A binder for this site on a DUF2087 domain-containing protein from Actinomycetes had to recognise a surface made largely of loops. Leucine, valine, proline and tyrosine lay among charged side chains and exposed backbone groups. The chemical problem was to cover the nonpolar patches while compensating any polar groups that lost their water.

The target sequence: MSSRSSPPTVGRRLRLPEYADEATRALFRAFVRDGRLVTLPAKSVRRVQLLDHVAQLFEPGLRYTEPVVTRILSAVYDDHATLRRALVDHGFLSRHHGVYWRSGGTVDV

The starting binder, a 69-residue minibinder: QEYDIDFDGDLSPETLEKMMSQFPKDGKAYEEAKKMFSLNFEYYKNLGDVEKFKAFHKEMIEFAKEDNQ

Predicted starting complex, target first:
């Protein structure tokens, strides 16, 4: 199974990687239910780790309009505006005049 | 229903019309998908990855269908 050319994700859920280490498994157990984020971690280390997984829903190199960003994030968290702000605040997404793009996070190779 | 996008030229009106031919013509979702194509066409052209562009095009069609209620 390859995710190298995964499209922008409309309706896609958060998925535990098949060969996830124990730290990642624990993170998902605590904050993810049925592929959706139940709450954002209060501590910045775990919050940053979780946001990196959320950022994987966005393809590096693409530009996204805000309605498309909203659709992608709404699939994984009820409060998509808070999630969007967190992604920007922690440097995973950048924005300019309503256009968003990946500016951080792990790159899948 | 053929998916035949010409990557060799600039984003001409003809090329854009082909991209949008499978989209519902009404509502904001059509214009948002059109914006997404305009924002990202040069990226995909320079990348040269036809399969990524086809997947992107398909996702925008789904976006437009779901939002065009």
């Amino acid at each position: 199974m390859s995710s190298r050319s995964s499209p922008p994700t409309v309706g896609r859920r958060l998925r535990l990687p098949e060969y996830a280490d124990e730290a990642t498994r624990a993170l998902f157990r605590a904050f993810v239910r049925d592929g959706r984020l139940v709450t954002l971690p209060a501590k910045s280390v775990r919050r940053v780790q979780l946001l990196d997984h959320v950022a994987q829903l966005f393809e590096p190199g693409l530009r996204y309009t805000e309605p498309v960003v909203t659709r992608i994030l709404s699939a994984v968290y009820d409060d998509h505006a808070t999630l969007r702000r967190a992604l920007v605040d922690h440097g995973f997404l950048s924005r300019h005049h309503g256009v968003y793009w990946r500016s951080g996070g792990t790159v899948d190779v | 229903q053929e998916y035949d996008i010409d990557f060799d030229g600039d984003l001409s009106p003809e090329t854009l019309e082909k991209m949008m031919s499978q989209f519902p013509k009404d509502g904001k979702a059509y214009e948002e998908a059109k914006k997404m194509f305009s924002l990202n066409f040069e990226y995909y052209k320079n990348l040269g990855d036809v399969e990524k562009f086809k997947a992107f095009h398909k996702e925008m069609i789904e976006f437009a269908k779901e939002d065009n209620q």

Every structure and every verdict on binding here came from computation, not measurement.

The binder's second helix lay along the target's loop from Gly61 to Thr65, while its third helix reached the target's N-terminal segment and the helix bearing Pro67, Val68 and Arg71. Each variant was made from the best design so far, called the reference, and compared with it.

## Variant 1: M36L/K52Y/E66D

The binder received three swaps, M36L/K52Y/E66D, and the predicted outcome was a large decline in binding. In the reference, Met36 had packed against the target's Tyr64, Thr65 and Val68, while Lys52 and Glu66 had formed salt bridges with the target's Glu59 and Arg71. The variant could not be placed reliably on the target. A branched side chain, a lost positive charge and a shorter acid could each have contributed.

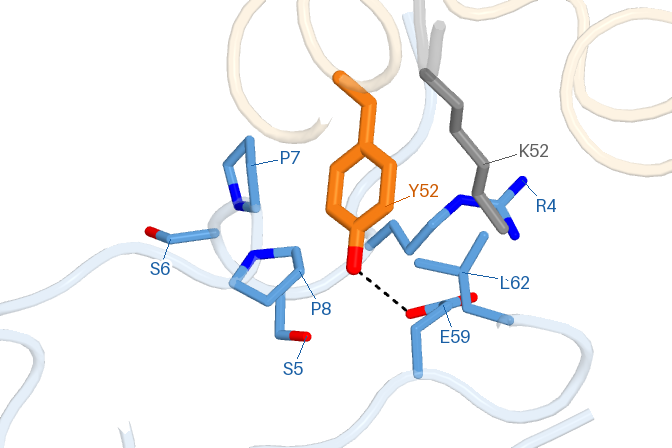
K52Y is shown near target Ser6, Glu59 and Leu62, with the old side chain gray, the new one orange and target residues blue. The close-ups each come from a single predicted structure, whose polar contacts are dashed; the text goes by what most predictions agree on, which may be fewer bonds.

## Variant 2: E32N/M36R/N40E

Between the reference and E32N/M36R/N40E, the better predicted binder was the reference, by a wide margin. Binder Glu32 had hydrogen-bonded to target Thr65, and binder Asn40 to the backbone of target Arg63. No dependable pose emerged for the variant. Glutamate cannot donate a hydrogen bond as asparagine can, and arginine brought charge to the nonpolar contacts of Met36, but neither effect was isolated.

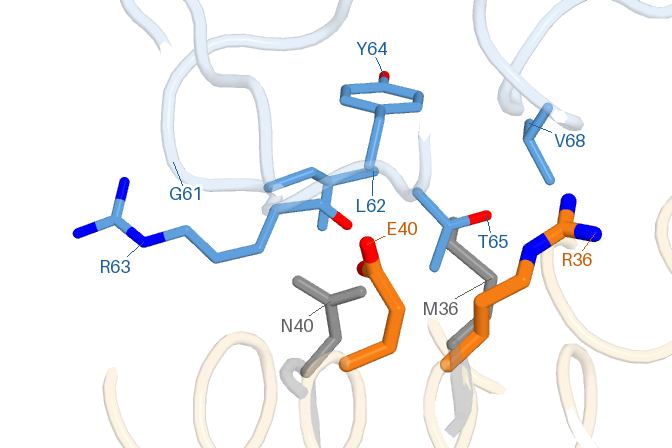
M36R and N40E are shown near target Leu62, Arg63, Tyr64 and Val68, with the variant laid onto the earlier design's pose.

## Variant 3: Y43E

Introducing Y43E gave a decline in predicted binding. The binder's tyrosine had rested on target Gly61 and Leu62, whereas glutamate only grazed Gly61. Glycine leaves the backbone open to a flat ring, so the likely cost was the loss of that broad contact and of the cover over Leu62.

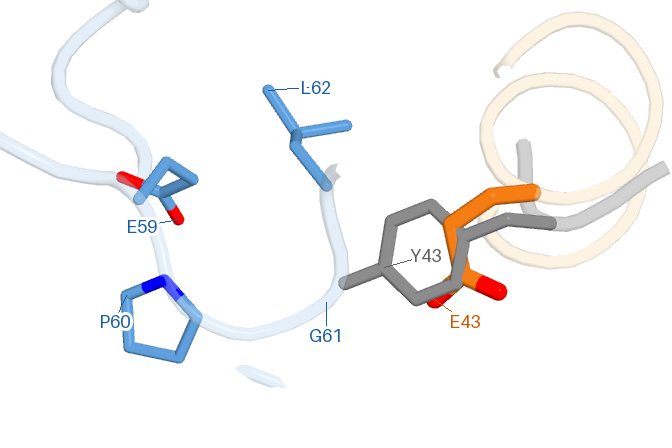
Y43E is shown beside target Glu59, Pro60, Gly61 and Leu62.

## Variant 4: M36E

With M36E, interaction with the target was predicted to be disfavoured. Methionine's contacts with target Tyr64, Thr65 and Val68 gave way to an uncertain pose. Glutamate is similar in length, but its carboxylate is costly to strip of water, which probably made it a poor match for an aromatic ring and a valine.

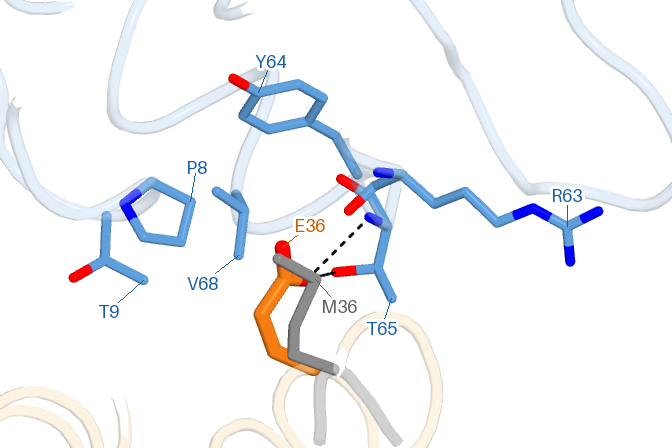
M36E is shown among target Arg63, Tyr64, Thr65 and Val68.

## Variant 5: K52Q

The swap K52Q was made, and predicted binding was essentially unchanged. The binder's lysine had paired with target Glu59, while glutamine merely brushed target Arg4. The salt bridge thus appeared dispensable, as ion pairs often are when water can solvate both partners.

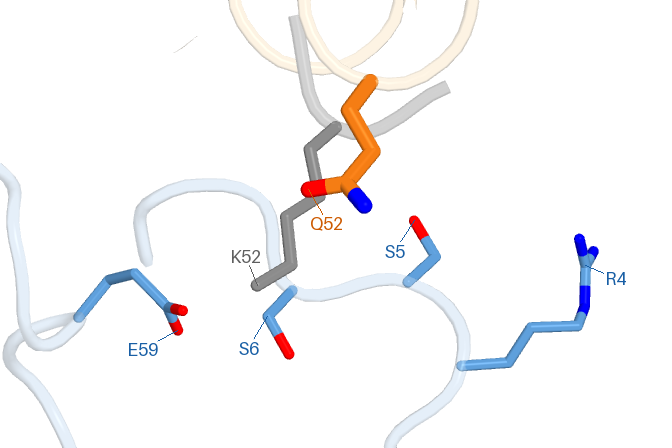
K52Q is shown near target Arg4, Ser5, Ser6 and Glu59.

## Variant 6: E32D

Of the reference and E32D, the variant was the better predicted binder. Aspartate kept the hydrogen bond to target Thr65 and the contact with Pro67, and now also packed against Thr65. Being one methylene shorter, it may have fitted more closely and given up less freedom on binding. E32D was carried forward.

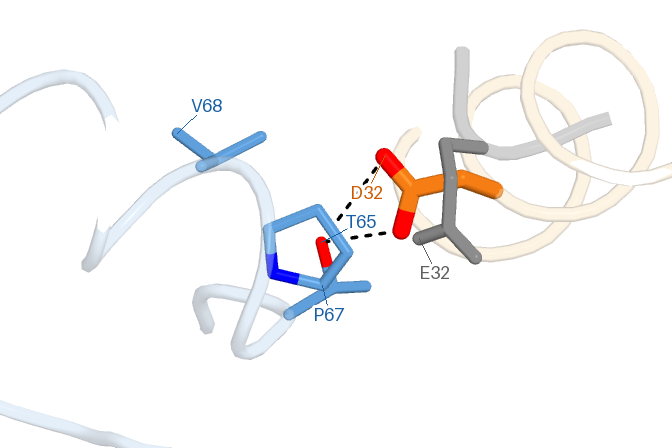
E32D is shown beside target Thr65, Pro67 and Val68.

## Variant 7: K25E

Introducing K25E brought an improvement in predicted binding. Neither side chain at this binder loop position made a lasting contact with the target, yet the interface shifted. Binder Glu59 gained hydrogen bonds to target Thr9, including its backbone, and binder Met36 exchanged its contact with target Thr65 for one with Arg63. The salt bridge from binder Lys52 disappeared.

The contacts did not reveal how so remote a swap acted, though a change in overall charge or loop conformation was possible. The reference now carried K25E/E32D.

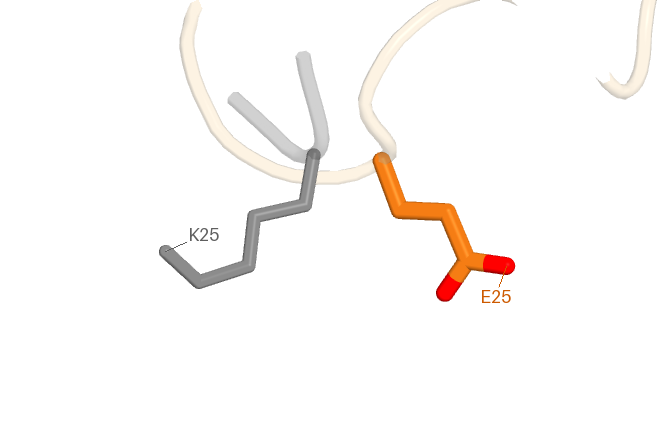
K25E is shown with the old binder laid onto the new pose and no target residue close enough to be drawn.

## Variant 8: K35L

Under K35L, the predicted interaction was largely unaffected. Lysine and leucine both packed against target Thr65, suggesting that this binder position supplied a hydrocarbon contact and had little need of charge. The swap was not retained at this step.

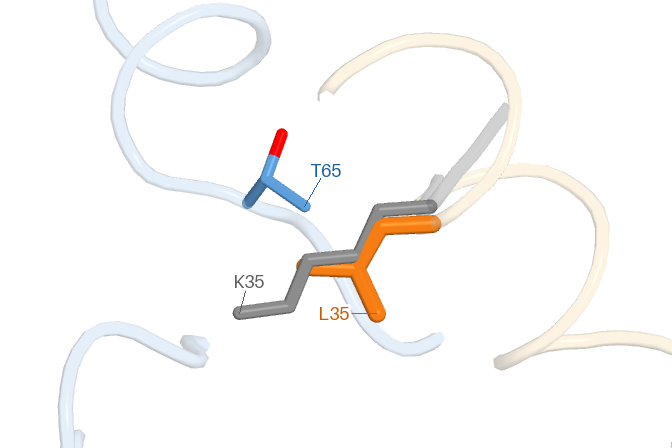
K35L is shown against target Thr65.

## Variant 9: M36D

The binder was given M36D, and the computed outcome was a steep decline in binding. Methionine had been lying against target Arg63, Tyr64 and Val68, but with aspartate no credible pose was found. A short, charged side chain presumably could neither fill that space nor tolerate its nonpolar lining, even with an arginine nearby.

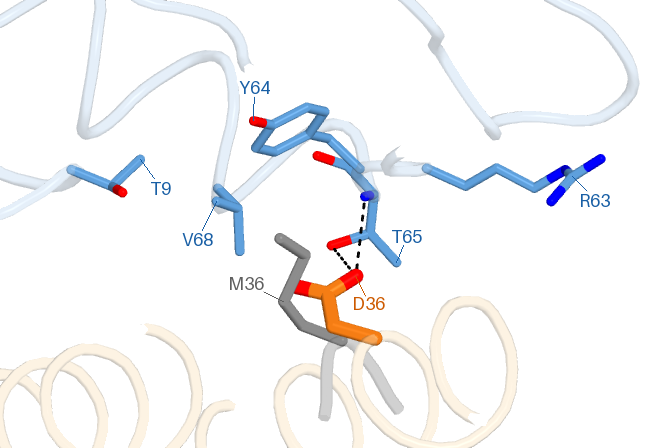
M36D is shown among target Arg63, Tyr64, Thr65 and Val68.

## Variant 10: A29L/M36S/Y43F

Compared with A29L/M36S/Y43F, the reference was predicted to bind far better, and the variant's placement was unresolved. Binder Ala29 had made no persistent target contact, and phenylalanine preserved the ring that had covered target Gly61 and Leu62. Serine removed most of the side chain at binder position 36, making it the likeliest cause, although the combination could not prove this.

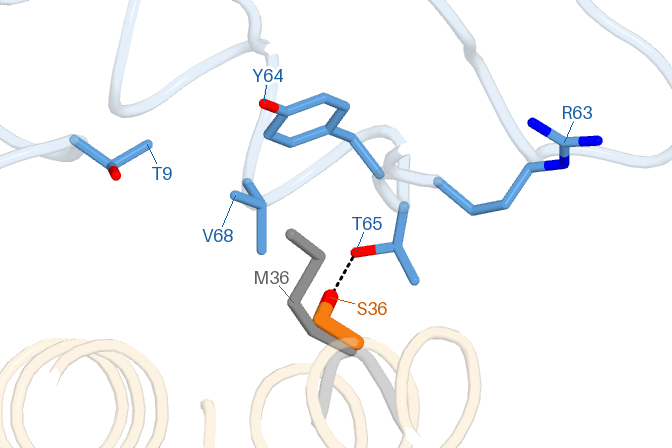
M36S is shown among target Arg63, Tyr64, Thr65 and Val68.

## Variant 11: M36Q

Introducing M36Q produced a large decline in predicted binding. Glutamine nevertheless found a place, packing against target Tyr64, Thr65 and Val68 and hydrogen-bonding to the backbone of Arg63 and to both backbone and side chain of Thr65. Methionine's packing on Arg63 was lost, as was a contact between binder Met60 and target Thr9.

The new hydrogen bonds probably failed to repay the cost of removing an amide from water. A richer set of contacts did not amount to a better predicted interface.

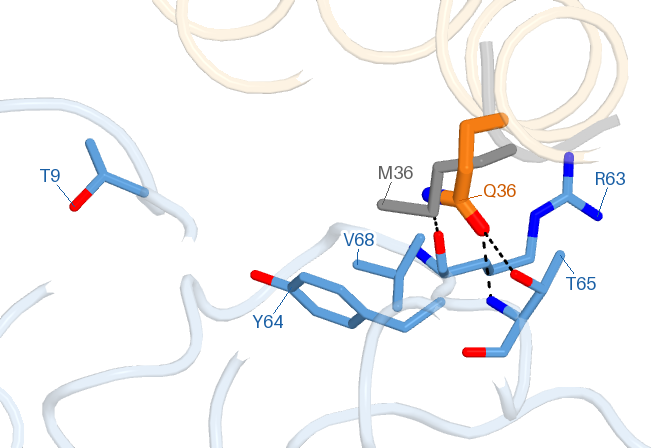
M36Q is shown among target Thr9, Arg63, Tyr64, Thr65 and Val68.

## Variant 12: M36K

With M36K, the modelled interaction was strongly disfavoured, and no reliable pose replaced methionine's fit against target Arg63, Tyr64 and Val68. Lysine is also long and unbranched, but ends in a charge. Since acids, an amide and a base had each fared worse as single swaps, the position appeared to need a side chain that was nonpolar to its tip.

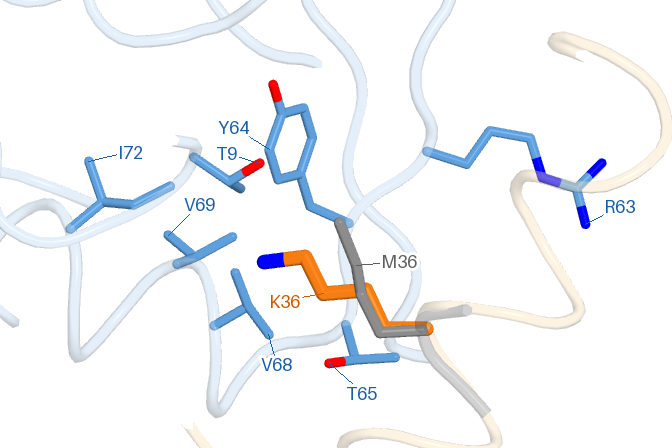
M36K is shown near target Arg63, Tyr64, Val68 and Ile72, with the variant laid onto the earlier design's pose.

## Variant 13: E59L

The swap E59L was made in the binder, with no appreciable change in predicted binding. Glutamate had packed on target Pro8 and Thr9 and hydrogen-bonded to Thr9 and the backbone of Val10. Leucine simply packed on Val10.

Elsewhere, binder Lys52 regained its salt bridge to target Glu59, binder Met36 moved from target Arg63 back to Thr65, and binder Met60 left target Thr9. The two arrangements seemed to be of similar worth, and the reference kept its glutamate.

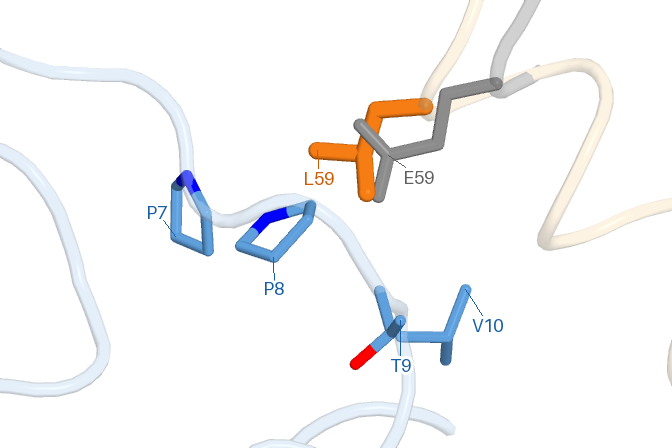
E59L is shown beside target Pro7, Pro8, Thr9 and Val10.

## Variant 14: L39Y/F56S/E59M

Between the reference and L39Y/F56S/E59M, the prediction favoured the reference by far, leaving the variant without a trustworthy pose. Binder Leu39 had packed on target Arg63 and Val99, where tyrosine may have been too bulky. Binder Phe56 had only skimmed target Thr9, but might have supported the binder's own fold. The tolerance of leucine at binder position 59 made methionine a less likely cause, though the swaps were not separated.

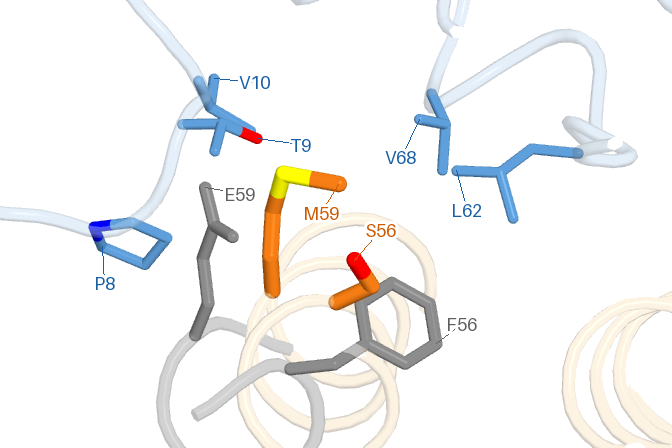
E59M and F56S are shown near target Pro8, Thr9, Val10, Leu62 and Val68.

## Variant 15: F63Y

Introducing F63Y led to a decline in predicted binding. The binder's phenylalanine had packed against target Val10, Pro67, Val68 and Arg71. Tyrosine lost Pro67, although its backbone hydrogen-bonded to Arg71, and binder Glu59 lost its packing on target Pro8 and Thr9 and its bond to Val10. The added hydroxyl may have displaced the ring and disturbed the neighbouring segment of the target.

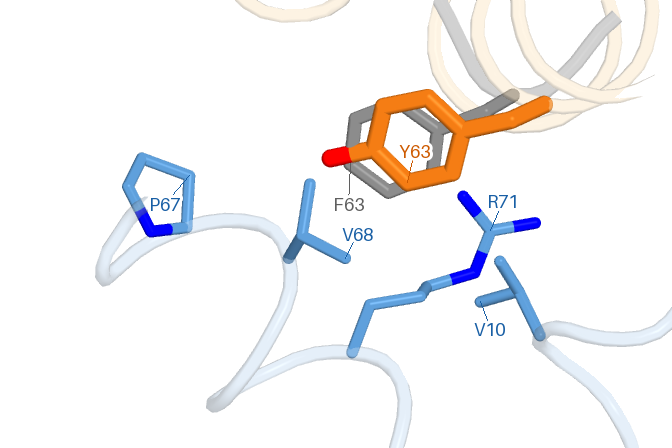
F63Y is shown among target Val10, Pro67, Val68 and Arg71.

## Variant 16: D32L

Under D32L, interaction with the target was predicted to be heavily disfavoured. In the reference, the binder's aspartate had packed on target Pro67, whereas the leucine variant had no well-defined pose. That contact alone did not explain the result. Both acids tried here had been able to hydrogen-bond to target Thr65 in earlier models, so the position plausibly called for an acceptor.

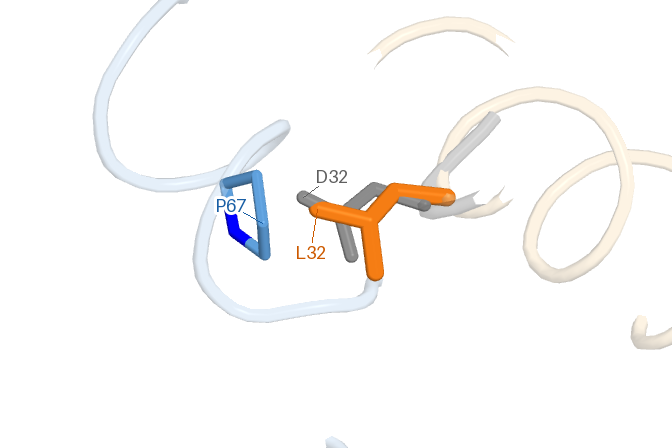
D32L is shown next to target Pro67.

## Variant 17: S12T/K35L/D67E

The binder received S12T/K35L/D67E, and the predicted outcome was an improvement in binding. Its loop position 12 stayed out of steady contact with the target, and Leu35 packed on target Thr65 as lysine had. Binder Glu67 kept the salt bridge to target Arg71 and added packing against it, presumably through its greater reach. K35L alone had made little difference, which pointed towards D67E, but S12T or a joint effect could not be excluded. All three swaps were carried forward.

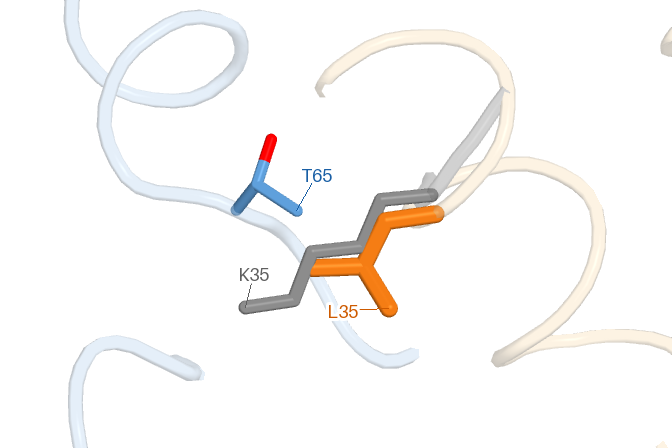
K35L is shown beside target Thr65.

## The resulting design

The best design overall carried S12T/K25E/E32D/K35L/D67E. It had a confidently modelled interface and was predicted to bind far better than the starting binder.

Its sequence: QEYDIDFDGDLTPETLEKMMSQFPEDGKAYEDAKLMFSLNFEYYKNLGDVEKFKAFHKEMIEFAKEENQ

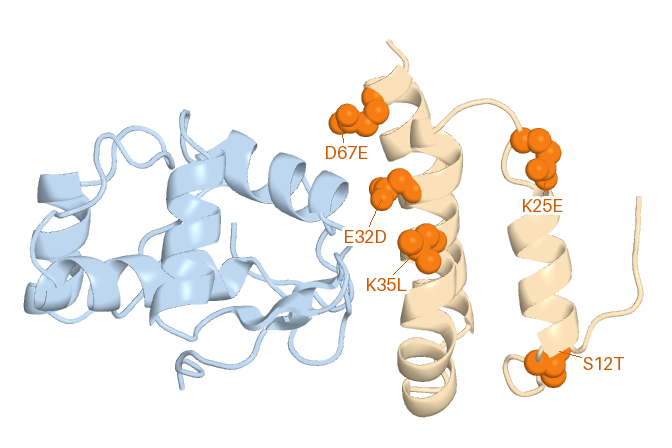
The whole final complex is shown with the target pale blue, the binder pale orange and the side chains that differ from the start as orange spheres.

## What the target asks of a binder

The predictions favoured a nonpolar centre with polar contacts around it. On the binder, that meant Met36 against target Arg63, Tyr64 and Val68, Phe63 against target Pro67, Val68 and Arg71, and the ring of Tyr43 over target Gly61 and Leu62. Binder Leu39, Asn40 and Tyr44 also lay along this loop, but were never tested singly.

Around that centre, the predictions favoured a short acid at binder position 32 facing target Thr65, and the best design offered Glu66 and Glu67 to target Arg71. Binder positions 35, 52 and 59 tolerated changes in chemistry, and glutamate was preferred to lysine at position 25 despite making no steady contact. The swaps to avoid, by these predictions, were polar or charged side chains at 36, leucine at 32, an acid at 43 and an added ring hydroxyl at 63.